Designing a nanobody against a Bacillaceae thioredoxin

The target is a thiol-disulfide isomerase/thioredoxin from Bacillaceae: MELKKVTLEEAKEGIEQKRLYFLYLYGTNCSVCHALLPQVEDVLKDFPQITREKLNVHEIPEAAGAFSVFTIPVLLLYVNGKESIREARFVNIESFRSSLNRIVTLLD

The starting binder is this nanobody: QLQLVESGGGLVQAGGSLRLSCTASGSIYSGGWFRQGPGKEREFVAYIFGDDPSAYYADSVKGRFTISRDNAKNTLYLQMNSLKSEDTAVYYCAAVSPGSRGEIVWGKGTRVTVSS

The two are predicted to dock like this:
């Protein structure tokens, strides 16, 4: 279950159009980002209602300003266009899972 | 807590050069430069991610600006060449300290005005 790689415009569209939108911000030479990604993908298996995409900030440095991304990795969840989860750099994957559960439960 | 002080801003003629400095109170993991022009939102200029020592630049400054760092002095630099009127802005240093979860610290900014 791989995340689709998107442009900055595609990410902005996803944020605007999807009820639940997840964005993974990473970089080409970021070994921590590549090691964490499978764990993020495993968590998201339990949340099929969440649209999930990824954006490479080394390829699109303007995203640093657009999403306030100054270290990587960063995990963002948008709910109805509003940023509701932000986990950065030293990501605790079980804390991320718990936050997703809380938000999804509140929307049901 | 990390503190950042920018210097080197000023008035310069188009085509000229300026070098900005950002001195930190401690070590820098990741850091870079952002700018805010009149009536505009703050935009990315140049950055060094701590996990990758390569420098990254906004398209509008590639080939004209160079970011560098001196770790012994806890200092970031921005060399700005071939300046244009659209480069007029307040330039902000931003950095993340080693060990932080990604909390950004911002400087107060230094003004660059490019006259024709």
């Amino acid at each position: 279950m791989e995340l689709k790689k998107v442009t900055l415009e595609e990410a902005k569209e996803g944020i605007e159009q999807k009820r639940l939108y997840f964005l993974y911000l990473y970089g080409t030479n970021c070994s921590v980002c590549h090691a964490l990604l499978p764990q993020v993908e495993d968590v998201l298996k339990d949340f099929p209602q969440i649209t999930r995409e990824k954006l490479n900030v080394h390829e699109i440095p303007e995203a640093a300003g657009a999403f306030s991304v100054f270290t990587i990795p960063v995990l963002l969840l948008y709910v109805n266009g509003k940023e509701s989860i932000r986990e950065a750099r030293f990501v605790n994957i079980e804390s991320f899972r718990s936050s997703l559960n809380r938000i999804v439960t509140l929307l049901d | 807590q990390l503190q950042l002080v920018e210097s080197g801003g000023g008035l310069v003629q188009a085509g000229g050069s300026l070098r900005l400095s950002c001195t930190a109170s401690g070590s820098i993991y990741s850091g870079g430069w952002f700018r805010q022009g009149p009536g505009k939102e703050r935009e990315f200029v140049a950055y060094i991610f701590g996990d990758d020592p390569s420098a990254y630049y906004a398209d509008s400054v590639k080939g004209r600006f160079t970011i560098s760092r001196d770790n012994a002095k806890n200092t970031l630099y921005l060399q700005m060449n071939s300046l244009k009127s659209e480069d007029t802005a307040v330039y902000y240093c931003a950095a993340v300290s080693p060990g932080s979860r990604g909390e950004i610290v911002w400087g107060k900014g230094t003004r660059v005005t490019v006259s024709s």

Residues are numbered sequentially along each chain, not by an antibody scheme. Every structure and effect described here comes from structure prediction, with no binding measured.

The site spans the target's loop around N29, the stretch from V57 to I72, and a charged patch at E87 and R89. At the start, binder F34, Y47, F49 and I104 gather around target F70, while binder Y56 lies against target H58 and P61. Target R89 meets the binder's Y29 side chain and its backbone at S97 and S100. Each design is made from, and compared with, the best one so far, called the template.

1. Y29E+D52H is predicted to weaken binding. In the template, binder Y29 rests against target R89 and binder D52 hydrogen-bonds to target N29. Glutamate might seem a natural partner for arginine, but the mutant cannot be placed reliably, so its contacts are unknown. The starting design remains the template.

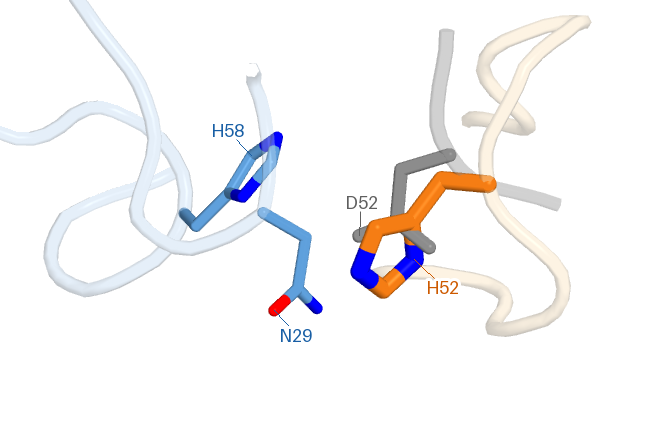
D52H overlaid on the template's pose, with the old side chain gray, the new one orange, and target N29 and H58 blue. The close-ups each come from a single predicted structure, whose polar contacts are dashed; some don't hold up in repeat predictions, and the text doesn't count them.

2. With D51S+R101K+I104A, predicted binding is improved. Binder S51 keeps the aspartate's contact with target I72 and adds target C30, K101 preserves the salt bridge to target E87, and A104 still reaches target F70. A small, neutral serine may suit its nonpolar neighbours better than a carboxylate, though no mutation is tested alone. This becomes the template.

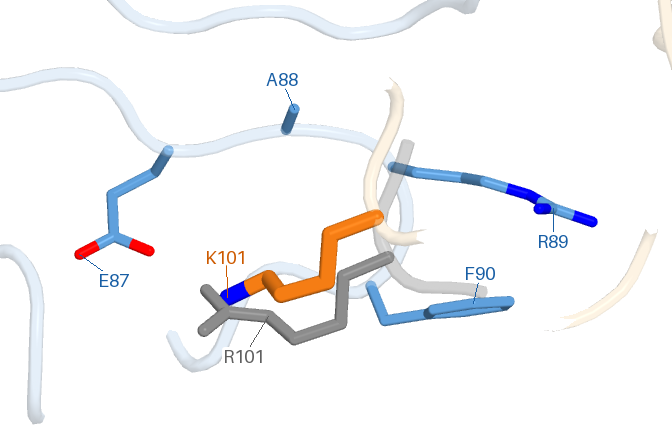
R101K beside target E87, A88, R89 and F90.

3. S100D+G102T makes the modelled interaction much weaker. Binder S100 had a backbone hydrogen bond to target R89, and G102 skimmed target F70 and T71. No dependable pose emerges, perhaps because the new charge or the branched threonine disturbs this binder loop.

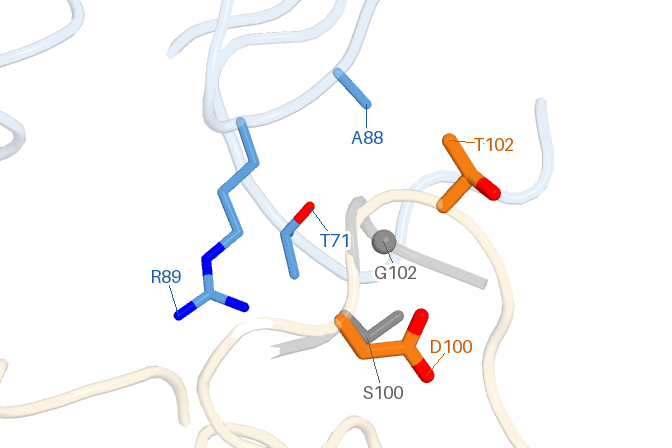
S100D and G102T overlaid on the template's pose, near target T71, A88 and R89.

4. G31M sharply reduces predicted binding. Binder G31 has no consistent target contact and the mutant's placement is uncertain, so contacts do not explain the result. The nanobody may need glycine's small size or backbone freedom here.

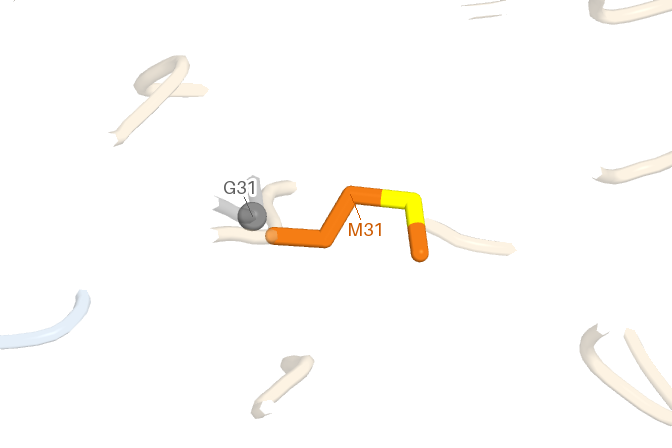
G31M, with no target residue close enough to show.

5. F49Y+G102N+A104G leaves predicted binding essentially unchanged. Binder N102 gains hydrogen bonds to the target backbone at S68, F70 and T71, and Y49 adds contact with target I72. Meanwhile, G104 nearly loses touch with target F70, and binder K101 loses its salt bridge. Gains and losses may cancel, and design 2 remains the template.

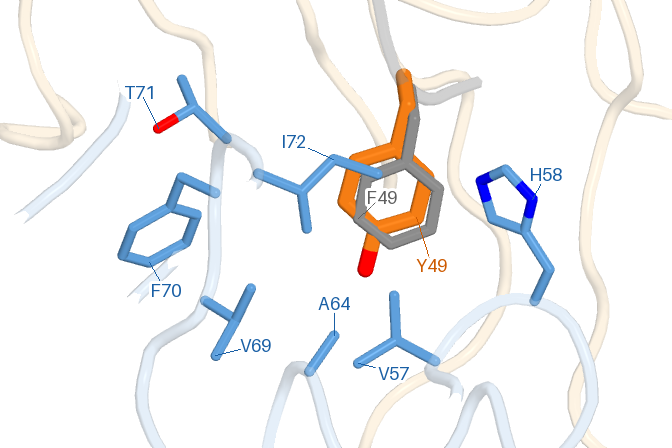
F49Y among target V57, H58, F70 and I72.

6. The modelled interaction gets weaker with Y29R+Y47V+D52E. Binder R29 brings positive charge close to target R89, V47 lacks the hydroxyl for tyrosine's hydrogen bond to the target F70 backbone, and E52 only grazes target N29. Any of these could outweigh the new contacts that other binder residues make with target F70 and G65.

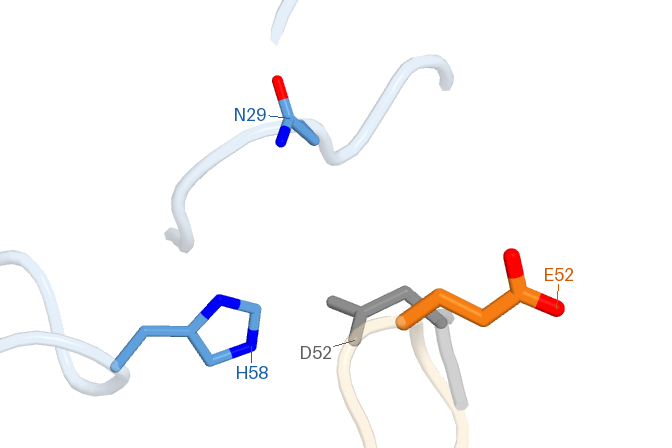
D52E next to target N29 and H58.

7. F49M+S97Q is predicted to weaken binding greatly. Binder F49 sat against target V57, H58 and F70, while the S97 backbone bonded to target R89. Flexible methionine may be a poor substitute for a flat ring, but without a trustworthy pose that remains a guess.

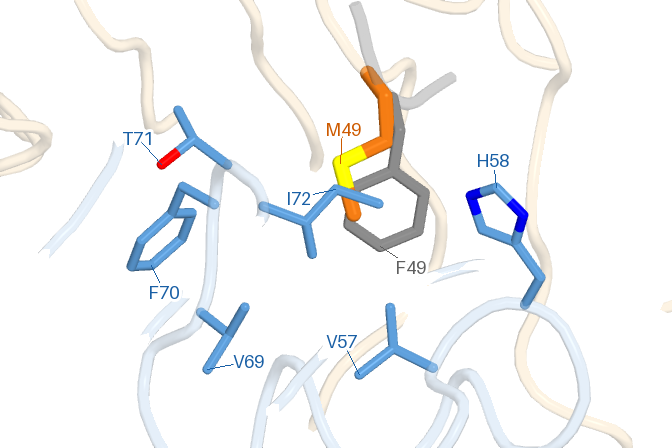
F49M with target V57, H58 and V69 through I72.

8. For Y56E+V96S+S97E, predicted binding falls steeply. The mutations remove the binder ring lying on target H58 and P61 and the valine touching target F70 and T71, while adding negative charge. The complex is too uncertain to read, though losing so much nonpolar surface is a plausible cause.

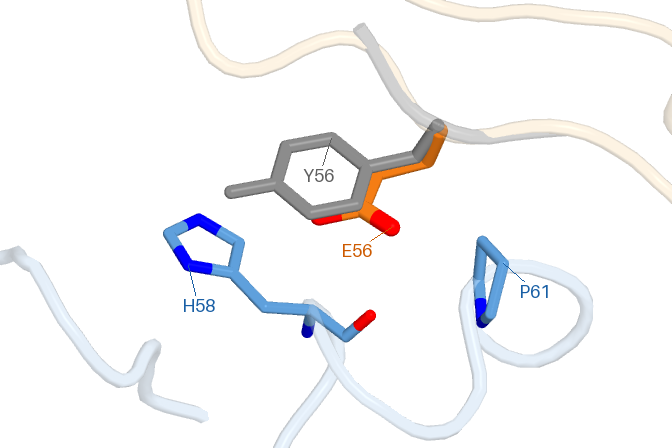
Y56E overlaid on the template's pose, beside target H58 and P61.

9. Y47L+S97F+G102A reduces predicted binding. Binder L47 still touches target F70 but, like valine in design 6, loses the hydrogen bond to its backbone. Binder F97 keeps a backbone bond to target R89, neighbouring P98 loses its own, and A102 makes only glancing contacts. Together, the two designs suggest that the Y47 hydroxyl matters, although neither isolates it.

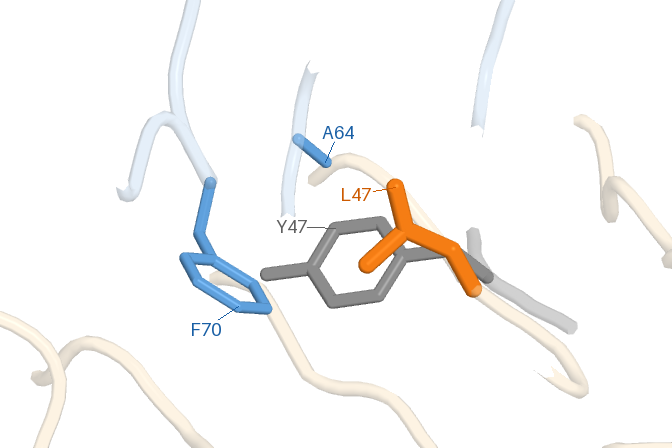
Y47L near target A64 and F70.

10. F49T+Y56T+P98Q gives a far weaker modelled interaction. Binder F49 and Y56 both leaned on target H58, and the P98 backbone bonded to target R89. The mutant has no well-defined placement. Threonines are probably too short to cover the surface that the rings did.

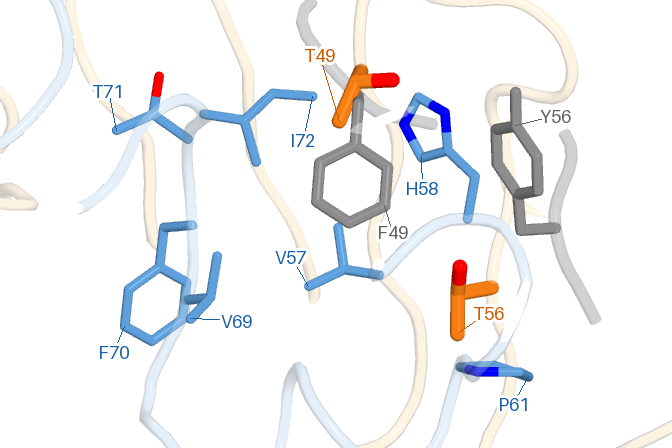
F49T and Y56T facing target V57, H58, P61 and F70.

11. Predicted binding is greatly reduced by Y47K+S51I+V96T. In the template, binder Y47 and V96 flank target F70, and S51 fits against target C30 and I72. Burying a lysine or crowding the serine's space could be costly, but the new contacts cannot be established.

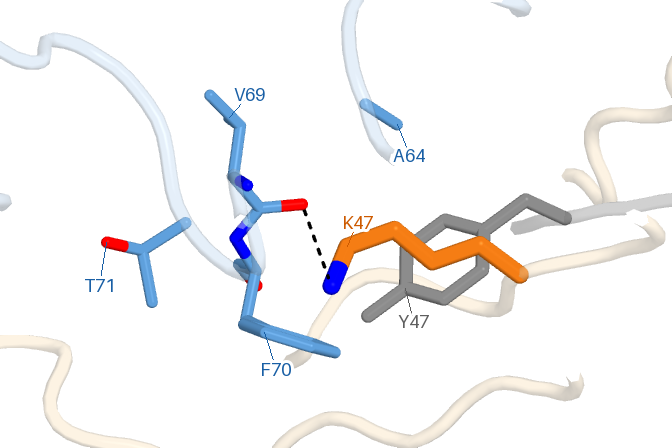
Y47K alongside target A64, V69, F70 and T71.

12. S54G+S97P is predicted to strengthen binding. Binder position 54 has no steady target contact before or after, and P97 gives up the serine's backbone bond to target R89. Elsewhere, binder F49 gains contact with target I72 and Y56 gains a hydrogen bond to target N29. The benefit may be indirect, with glycine easing one loop and proline stiffening another. Both mutations join the template.

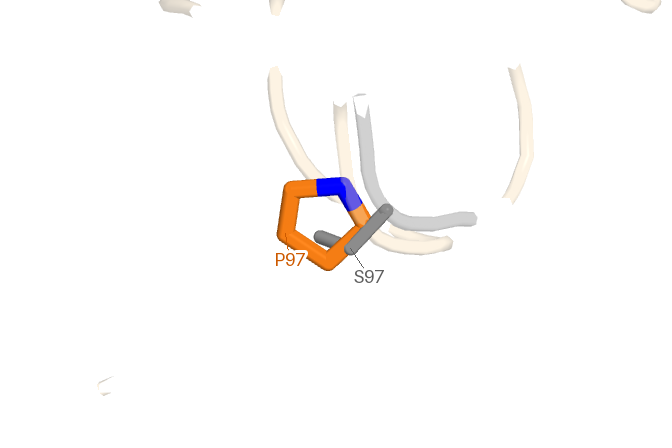
S97P, with no target residue near enough to draw.

13. Y29E+S100L weakens the modelled interaction severely. Binder Y29 lay against target T71 and R89, and S100 held that arginine through its backbone. As in design 1, no reliable pose supports the tempting idea of a salt bridge from E29, although leucine may share the blame.

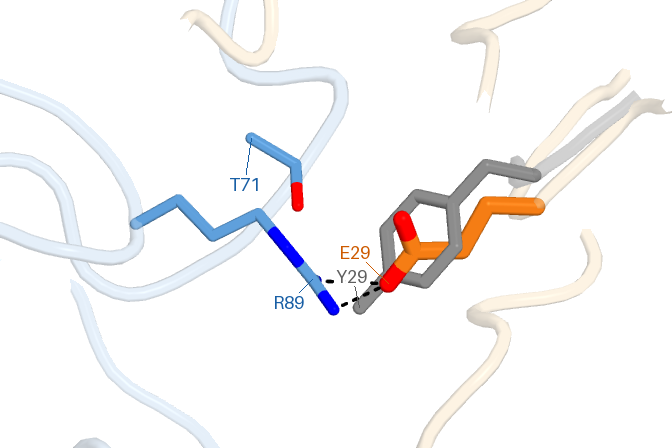
Y29E beside target T71 and R89.

14. With D52Q+P98Y+S100Q, predicted binding is much reduced. Binder D52 had touched target N29 and hydrogen-bonded to target H58, while P98 and S100 sat by target R89. Each replacement is larger, so crowding is possible, but the modelled complex is too uncertain to tell.

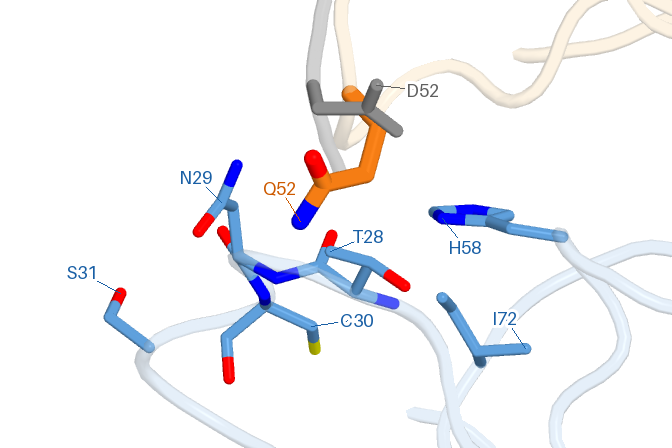
D52Q among target N29, C30, H58 and I72.

15. Y56N is predicted to weaken binding substantially. The binder's tyrosine hydrogen-bonded to target N29 and H58 and laid its ring against target H58 and P61. Asparagine merely brushes this patch, and binder F49 also shifts away from target H58. Polarity alone appears insufficient here without tyrosine's reach and flat surface.

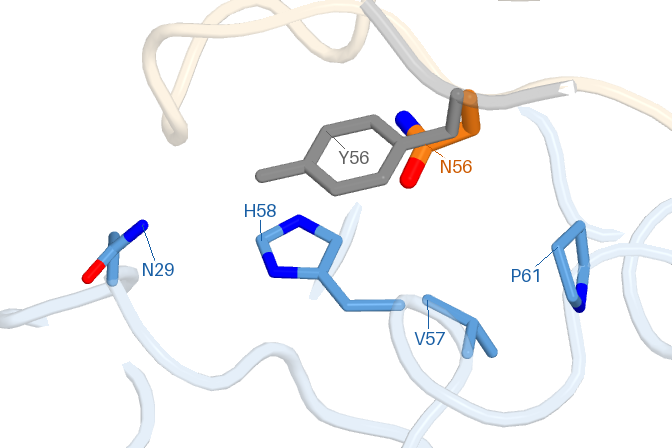
Y56N with target N29, V57, H58 and P61.

16. The modelled interaction gets far weaker with D52P+S100I. Proline cannot reproduce binder D52's side-chain hydrogen bonding near target H58, and branched isoleucine may distort the backbone that S100 presented to target R89. Both explanations are tentative, since the mutant finds no convincing position.

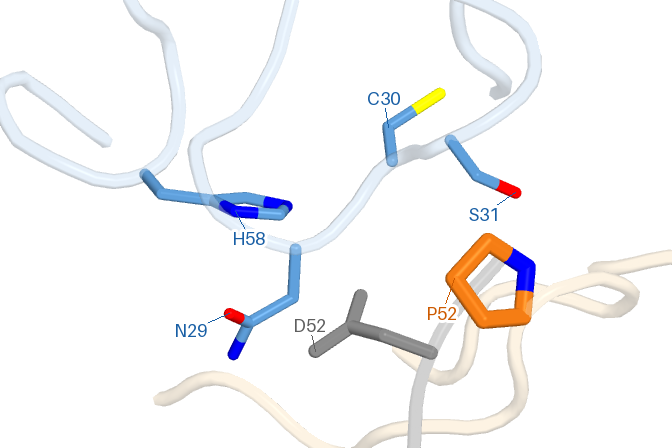
D52P near target N29, C30, S31 and H58.

17. G102N improves predicted binding. Where glycine hardly reached the target, binder N102 hydrogen-bonds to the backbone of target S68, F70 and T71 and to the T71 side chain, while touching target F70 and A88. Binder K101 adds a backbone bond to target T71. An amide both donates and accepts hydrogen bonds, which likely suits this exposed loop. Its benefit may have been masked by the other mutations in design 5, though that template also differed. G102N is carried forward.

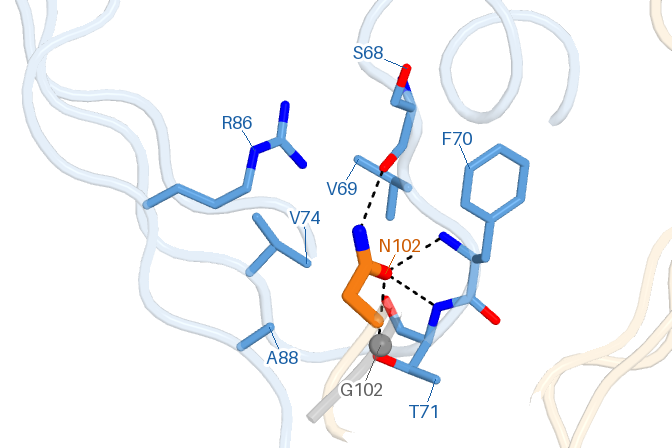
G102N surrounded by target S68, V69, F70, T71 and A88.

18. Y29M brings a large drop in predicted binding. Methionine still contacts target T71 and R89, but farther away binder S51 loses target C30, F49 loses target A64, and Y56 loses its hydrogen bond to target N29. Aromatic rings often stack well on arginine, and this one may help orient the whole nanobody.

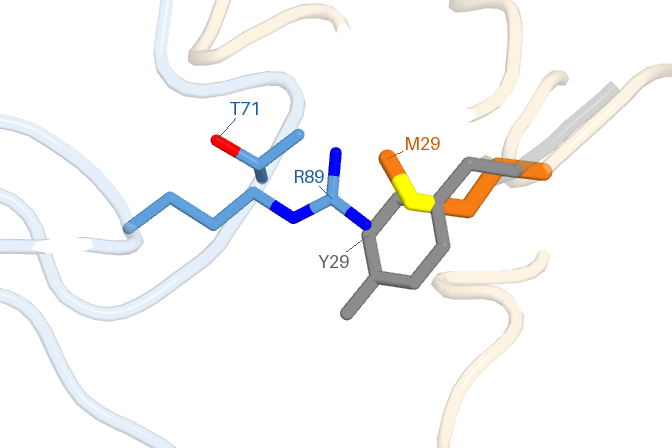
Y29M against target T71 and R89.

19. D52R+G99P is predicted to weaken binding markedly. A long, positive side chain replaces the binder aspartate bonded to target H58, and rigid proline replaces a glycine at the edge of target R89 and F90. Either could spoil the fit, but there is no credible pose to distinguish them. The template stays as it is.

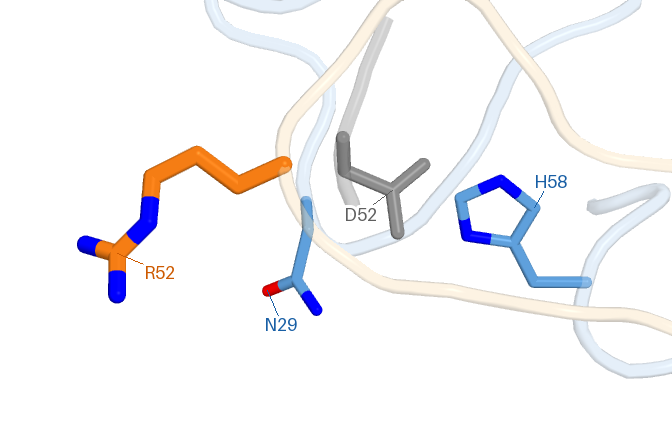
D52R beside target N29 and H58.

The best overall is design 17, which carries D51S+S54G+S97P+R101K+G102N+I104A. Its interface is modelled with confidence, and its predicted binding is far stronger than at the start.

Its sequence is: QLQLVESGGGLVQAGGSLRLSCTASGSIYSGGWFRQGPGKEREFVAYIFGSDPGAYYADSVKGRFTISRDNAKNTLYLQMNSLKSEDTAVYYCAAVPPGSKNEAVWGKGTRVTVSS

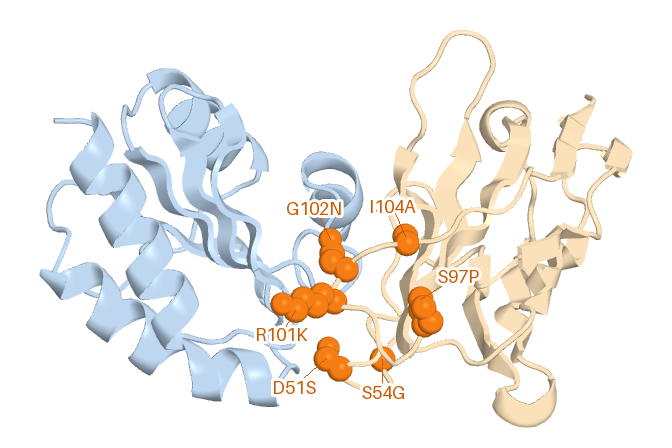
The whole final complex, with the target pale blue, the binder pale orange, and side chains that differ from the start as orange spheres.

So what does this target want? The predictions favor aromatic side chains across the site. The clearest cases are binder Y29, against target T71 and R89, and Y56, against target H58 and P61, since replacing either alone is very costly. Combined mutations also argue for keeping a ring at binder position 49 and tyrosine at 47, which bonds to the target F70 backbone. Binder F34, V96, A104 and W106 complete a nonpolar surround for that phenylalanine.

Among polar contacts, the predictions favor asparagine at binder position 102 to engage the target's S68 to T71 loop, and a binder backbone at 98 and 100 that meets target R89. Binder D52 and S100 look worth keeping, and S51, G54 and P97 belong to favored combinations, though none is tested alone. The salt bridge to target E87 is absent from the final interface and seems dispensable.

The models disfavor trading the interface rings for short or flexible side chains, and replacing binder G31 with something as bulky as methionine. Designs with either charge at binder position 29 also fare poorly, so the preferred partners for target R89 appear to be a tyrosine ring and well-placed backbone.